The target was F420H(2)-dependent biliverdin reductase.

Target sequence: MDAGEQHDADDEFVRFWQERRVCFLSTRRADGTPHLVPVGVTYDHATRNARVITSRDTAKARNVRRAAGAVVAVGQVDGRRWSTLEGVATVRDDAGAVRDAETRYAARYRQPRANPERVVIEIDVRRFLGTVRPSERRPGA

Starting nanobody, numbered sequentially along the chain: QLQLVESGGGLVQAGGSMRLSCAASRNVAYYSMGWHRQAPGKQRELVAKIYAEDIMYADSVKGRFTISRDNTKNTVYLQMNSLKVEDTAVYYCAASNLEAGFDYWGQGTQVTVSS

Co-folded model of the target and the binder:
Amino acid sequence: MDAGEQHDADDEFVRFWQERRVCFLSTRRADGTPHLVPVGVTYDHATRNARVITSRDTAKARNVRRAAGAVVAVGQVDGRRWSTLEGVATVRDDAGAVRDAETRYAARYRQPRANPERVVIEIDVRRFLGTVRPSERRPGA
Amino acid sequence: QLQLVESGGGLVQAGGSMRLSCAASRNVAYYSMGWHRQAPGKQRELVAKIYAEDIMYADSVKGRFTISRDNTKNTVYLQMNSLKVEDTAVYYCAASNLEAGFDYWGQGTQVTVSS
Repeated sequence: MDAGEQHDADDEFVRFWQERRVCFLSTRRADGTPHLVPVGVTYDHATRNARVITSRDTAKARNVRRAAGAVVAVGQVDGRRWSTLEGVATVRDDAGAVRDAETRYAARYRQPRANPERVVIEIDVRRFLGTVRPSERRPGA
Repeated sequence: QLQLVESGGGLVQAGGSMRLSCAASRNVAYYSMGWHRQAPGKQRELVAKIYAEDIMYADSVKGRFTISRDNTKNTVYLQMNSLKVEDTAVYYCAASNLEAGFDYWGQGTQVTVSS
């Protein structure tokens, strides 16, 4: 893949995660079963961080908080286009992280209502799947 | 477009009960659904919200109000018990396909609690 094709794939991937669309978040319940619910997601490719805003006591927040290094996934689909981000999540409740996540959420979706119980599920994205994904450059390709 | 129509409001004595209904014009099973209220001269405030398995209540109504839904009827309910004069307000049904915020609003139904 040449440099022009890499830019096109990365641009398409970034735009897909900027388009206003409901996504899904997969977390693991205490008994090991999957939990899969609709969420808003914001993704920053420069830092490889994804963010889900929610309330402190929601099931998704409890599932991530339960264990250090919670493995999660977020995904979205639009016809033949789909993209999944897999990674490791933590819950942040500090005012700076929450305000940053709310600002990013507003850019993709809309200004969220004030919520004193708001927390952020921050995801360190480690793997990309789907028909829409960032380019990958291998040494000696 | 999604339309929301509230019903069930009216006059009730303090200590009484009332059930509000919100009929949606289409399937809202995957929507965030909520009730807000606005008393004269006050800002509109969230009263109760239901999204997937998660339910949230304002502290002022916790233990007295219950939000529920019947997805087969595309209807959301607010059961209000132990009503107080300060619960007097116009109650609005609201909906969104996102957890945070609401895109669609009903016209409201008046609830008046007399002492």

All structures and binding effects described here were inferred by computation, not observed in experiments.

The first candidate carried G101->L in the binder's CDR3, where glycine only grazed target R110 and R113. Computed binding went up, and this design became the reference. The leucine lay against target Y105 and R110, probably filling space that glycine had left empty. Nearby, binder L98 gained contact with target V39, and the backbone of binder A100 traded a hydrogen bond to target Y105 for one to the backbone of R113.

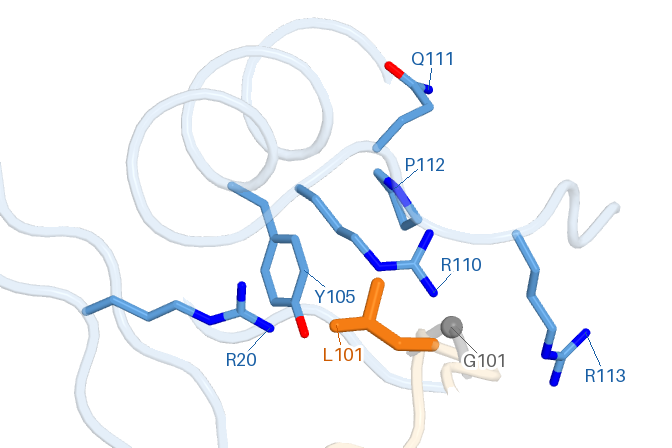
G101->L near target Y105, R110 and R113, with the old residue gray, the new one orange and the target's residues blue. These views use one predicted model apiece and draw its polar contacts as dashes; the discussion ignores those that don't recur across predictions.

L98->F altered a CDR3 leucine that rested on target V22, V39 and Y109. Computed binding went down. Phenylalanine kept V22 and Y109 but touched R21 instead of V39, suggesting that the larger, flat ring could not settle where leucine had.

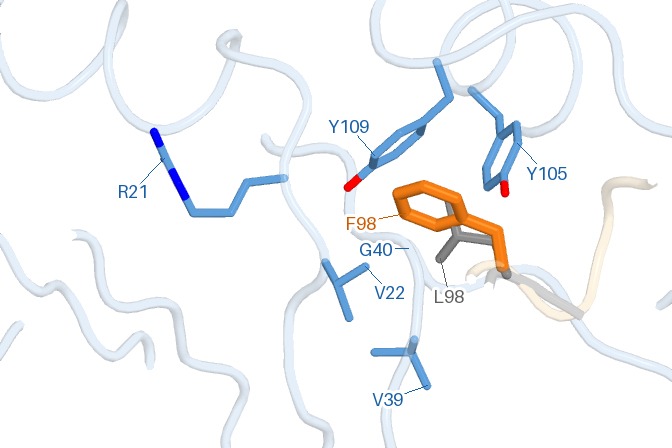
L98->F among target R21, V22, V39 and Y109.

L101->V shortened the side chain lying against target Y105 and R110, and computed binding fell. Valine instead touched target Q111 and formed a backbone hydrogen bond with it, while binder F102 lost its backbone bond to target R110. Valine probably lacked the reach to cover leucine's site.

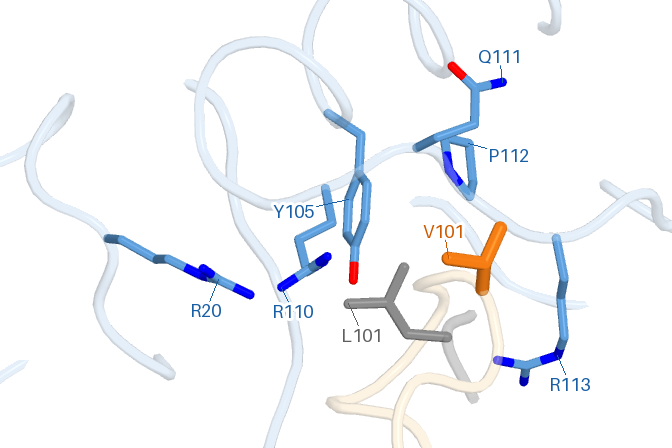
L101->V beside target Y105, R110 and Q111.

Y51->M + E53->D + D103->N changed three polar contacts: the tyrosine's hydrogen bond to the backbone of target P38, the glutamate's to H35, and the aspartate's salt bridge with R110. Computed binding went down sharply. The binder could not be placed reliably, so contacts offered no explanation.

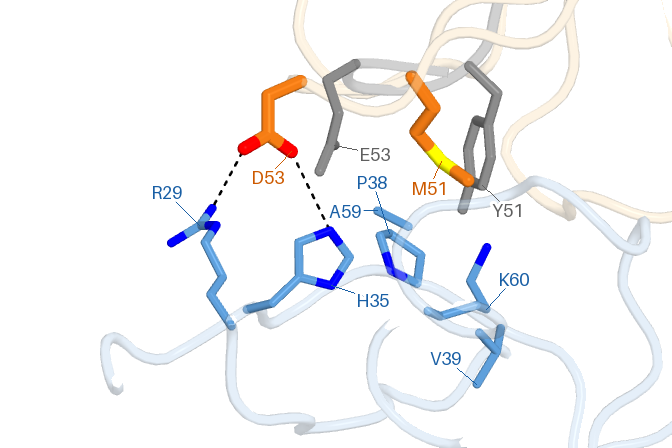
Y51->M and E53->D near target H35, P38 and A59.

In A100->E + F102->L, the outgoing CDR3 alanine had touched target I53 and Y105, and the phenylalanine R113. Computed binding went up, and both replacements entered the reference. Binder E100 lay against target I53 and T54, formed salt bridges with R113 and R118, and hydrogen-bonded to N115, while binder L102 stayed on R113. A carboxylate between two arginines was a plausible source of the gain, although neither replacement was tested alone.

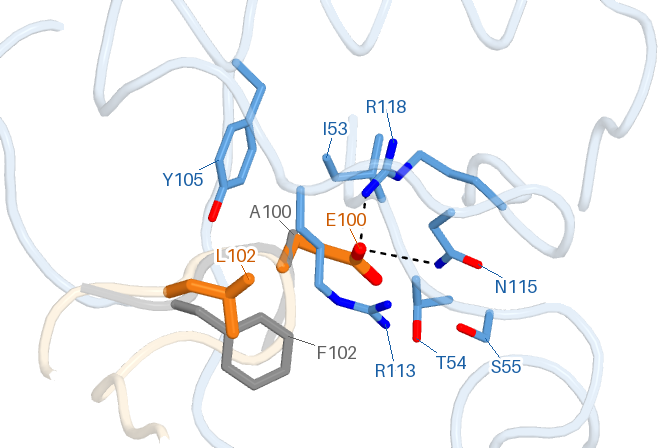
A100->E + F102->L with target I53, T54, R113, N115 and R118.

L98->F was then tried on this reference, where the leucine still contacted target V22, V39 and Y109. Computed binding dropped steeply. The ring again exchanged V39 for R21, and binder E99 lost its packing against target T54, so the extra bulk may also have disturbed its neighbor.

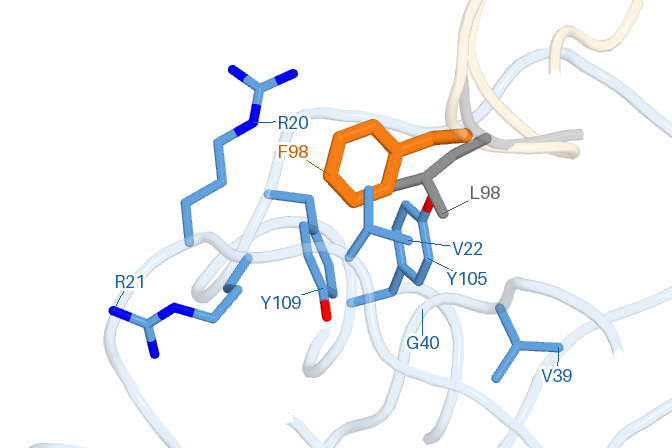
L98->F beside target R21, V22, V39, G40 and Y109.

M56->Y + L101->D replaced a CDR2 methionine that had no stable target contact and the leucine on target Y105 and R110. The result was a large fall in computed binding. No dependable model of the complex emerged, and the two effects could not be separated from this candidate alone.

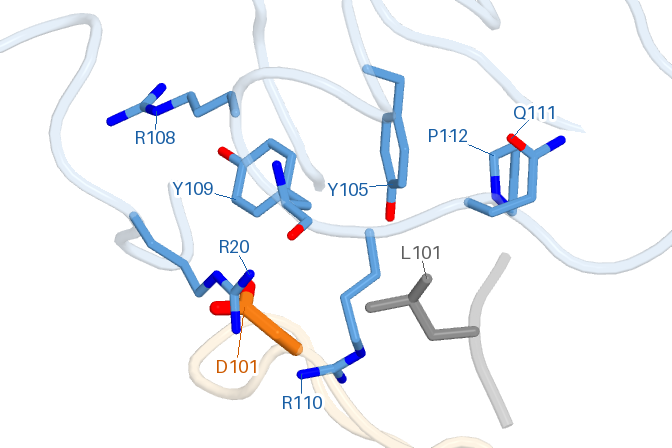
L101->D laid onto the reference's pose, near target R20, Y105 and R110.

The next candidate was K49->Q + Y51->F + N97->E. The lysine had pressed against the like-charged target R113, the tyrosine had hydrogen-bonded to the backbone of P38, and the asparagine had just brushed V22. Computed binding rose, and all three were carried forward. Glutamine now hydrogen-bonded to R113, phenylalanine rested on P38, and glutamate packed against V22. Relief of charge repulsion probably contributed, though the credit belonged to the set.

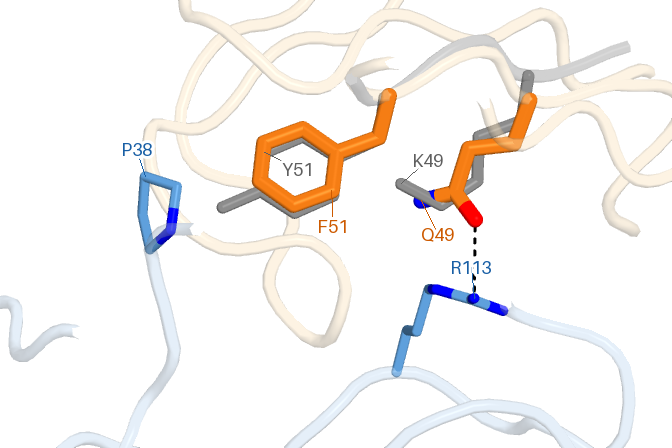
Y51->F and K49->Q with target P38 and R113.

A52->L + E99->L replaced a CDR2 alanine in light contact with target V37 and a CDR3 glutamate that hydrogen-bonded to T54 and paired with K60. Computed binding went far down. Binder L52 packed against target V37, but binder L99 kept only the backbone bond to target R113, and binder E100 lost its salt bridge to that arginine. Removing the carboxylate from its polar partners likely cost more than the added packing returned.

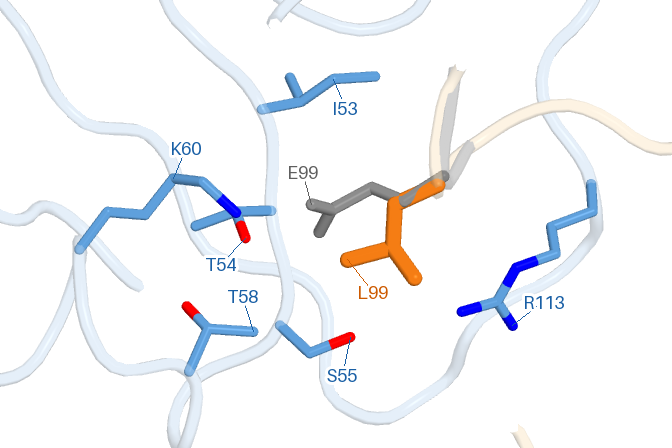
E99->L near target T54, K60 and R113.

In M56->T + E99->D + D103->R, the methionine had by now settled on target D57 and T58, the glutamate held T54 and K60, and the aspartate paired with R110. Computed binding fell heavily. The shorter acid reached neither T54 nor K60, threonine only skimmed target S55, and arginine scarcely met R110. New salt bridges, from binder D59 to target R56 and binder K62 to target D57, apparently could not compensate.

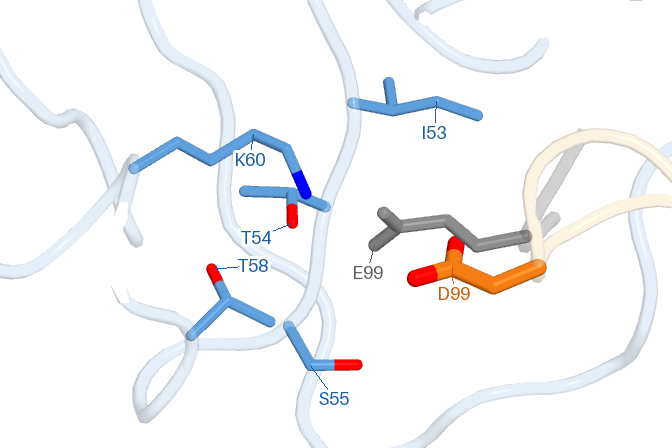
E99->D beside target T54, S55 and K60.

Q49->K + E100->D changed the glutamine bonded to target R113 and the glutamate that engaged I53, T54, R113, N115 and R118. This pair sent computed binding down sharply. Aspartate retained the salt bridges and hydrogen bonds but lost the packing on I53 and T54, while lysine put a positive charge back beside R113. Either the poorer fit or the renewed repulsion could have been responsible.

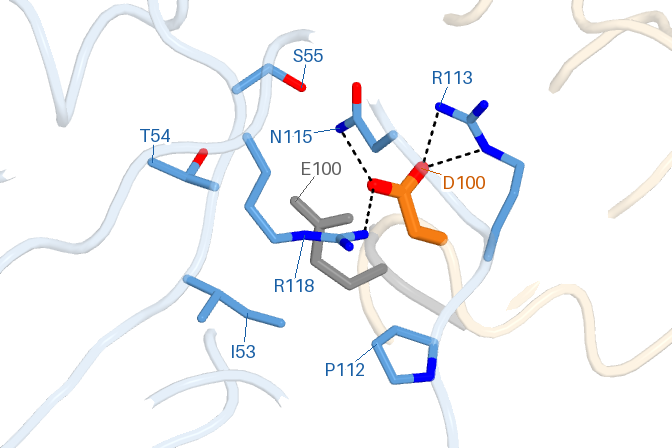
E100->D among target I53, T54, R113, N115 and R118.

L98->W + E99->Y put aromatic rings in place of the leucine on target V22, V39, G40 and Y109 and the glutamate on T54 and K60. Computed binding went down by a wide margin, and the binder's position became uncertain. Crowding and a lost charge pair were plausible causes, but there were no contacts to confirm them.

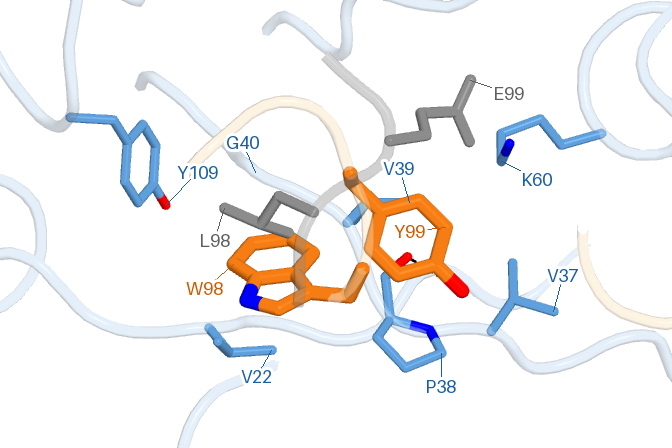
L98->W + E99->Y near target V22, V39, K60 and Y109.

D54->E + L98->Y + L102->T involved a CDR2 aspartate on target T58 and A59, the leucine at V22, V39, G40 and Y109, and the leucine on R113. Computed binding declined. Glutamate preserved the aspartate's contacts, while tyrosine left V39 and G40 for target R20 and R21 and hydrogen-bonded to the backbone of V22. Binder T102 lacked the earlier backbone bond to target R110, and binder E53 let go of target H35 and A59. The tyrosine's shift echoed that of phenylalanine, though any of these losses might have mattered.

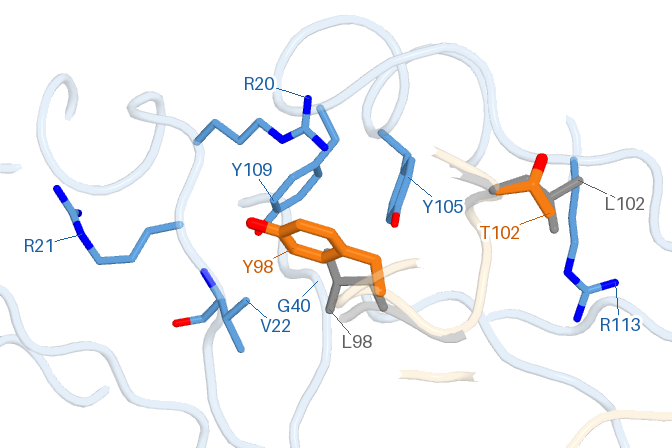
L98->Y and L102->T with target R20, R21, V22, Y109 and R113.

L101->D alone exchanged the leucine on target Y105 and R110 for an acid. Computed binding stayed about level, and the reference was kept. Aspartate touched both residues, adding a hydrogen bond to Y105 and a salt bridge with target R20, which may have offset the cost of burying a charge. This cast suspicion on M56->Y in the earlier pair, although the reference had changed since.

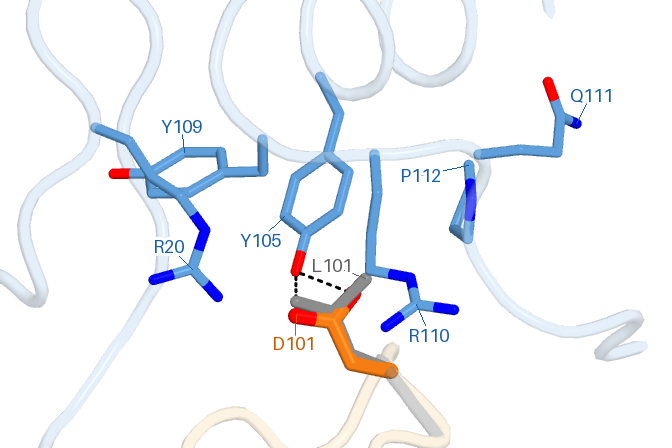
L101->D beside target R20, Y105 and R110.

With E53->L, which replaced the CDR2 glutamate that hydrogen-bonded to target H35 and touched A59, computed binding went down. Leucine found no lasting partner, suggesting that the polar bond had held this side chain against the target.

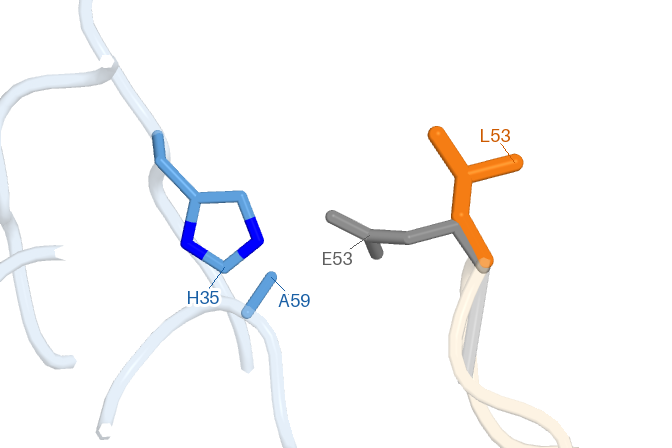
E53->L near target H35 and A59.

Q49->Y + D54->Y + E99->W replaced three polar residues, bonded respectively to target R113, the backbone of A59, and T54 and K60. A steep drop in computed binding followed. Without a trustworthy structure the cause stayed open, though every other candidate that altered binder E99 had fared similarly.

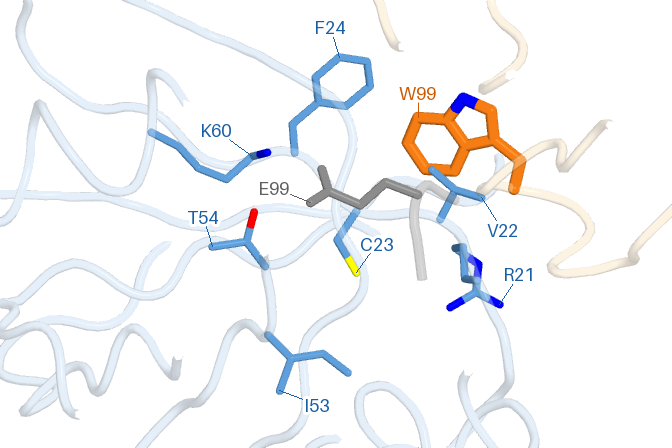
E99->W laid onto the reference's pose, near target V22, I53, T54 and K60.

The best design overall carried K49->Q + Y51->F + N97->E + A100->E + G101->L + F102->L. Its computed binding stood far above that of the starting nanobody, and its interface was predicted with confidence.

Final sequence: QLQLVESGGGLVQAGGSMRLSCAASRNVAYYSMGWHRQAPGKQRELVAQIFAEDIMYADSVKGRFTISRDNTKNTVYLQMNSLKVEDTAVYYCAASELEELLDYWGQGTQVTVSS

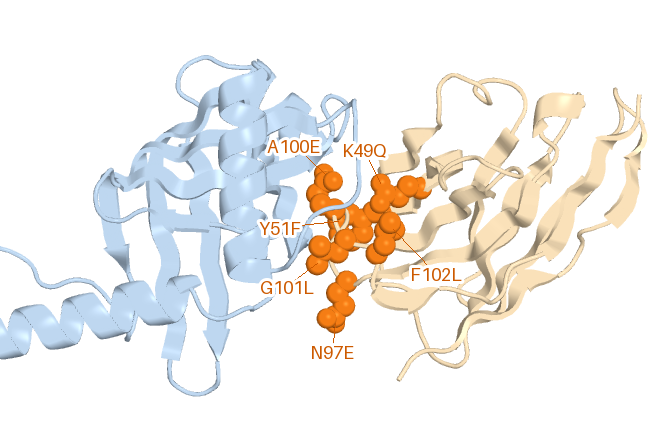
The whole final complex, with the target pale blue, the binder pale orange and the side chains that differ from the start as orange spheres.

The predictions favored a CDR3 that met this target's basic residues with acids and its nonpolar surfaces with leucines. Glutamate at binder position 99 reached target T54 and K60, glutamate at 100 joined R113 and R118, and aspartate at 103 paired with R110. Leucine at 98 fitted against target V22, V39, G40 and Y109, while position 101 needed to reach Y105 and R110, as leucine and aspartate both did. In CDR2, the favored arrangement set a neutral hydrogen-bonding residue at 49 beside target R113, an aromatic ring at 51 on P38, and glutamate at 53 on H35.

Single replacements argued against phenylalanine at binder position 98, glycine or valine at 101, and leucine at 53. Less directly, the combined replacements suggested avoiding other rings at 98, a positive charge at 49, shorter acids at 99 or 100, and loss of the acid at 99 or 103.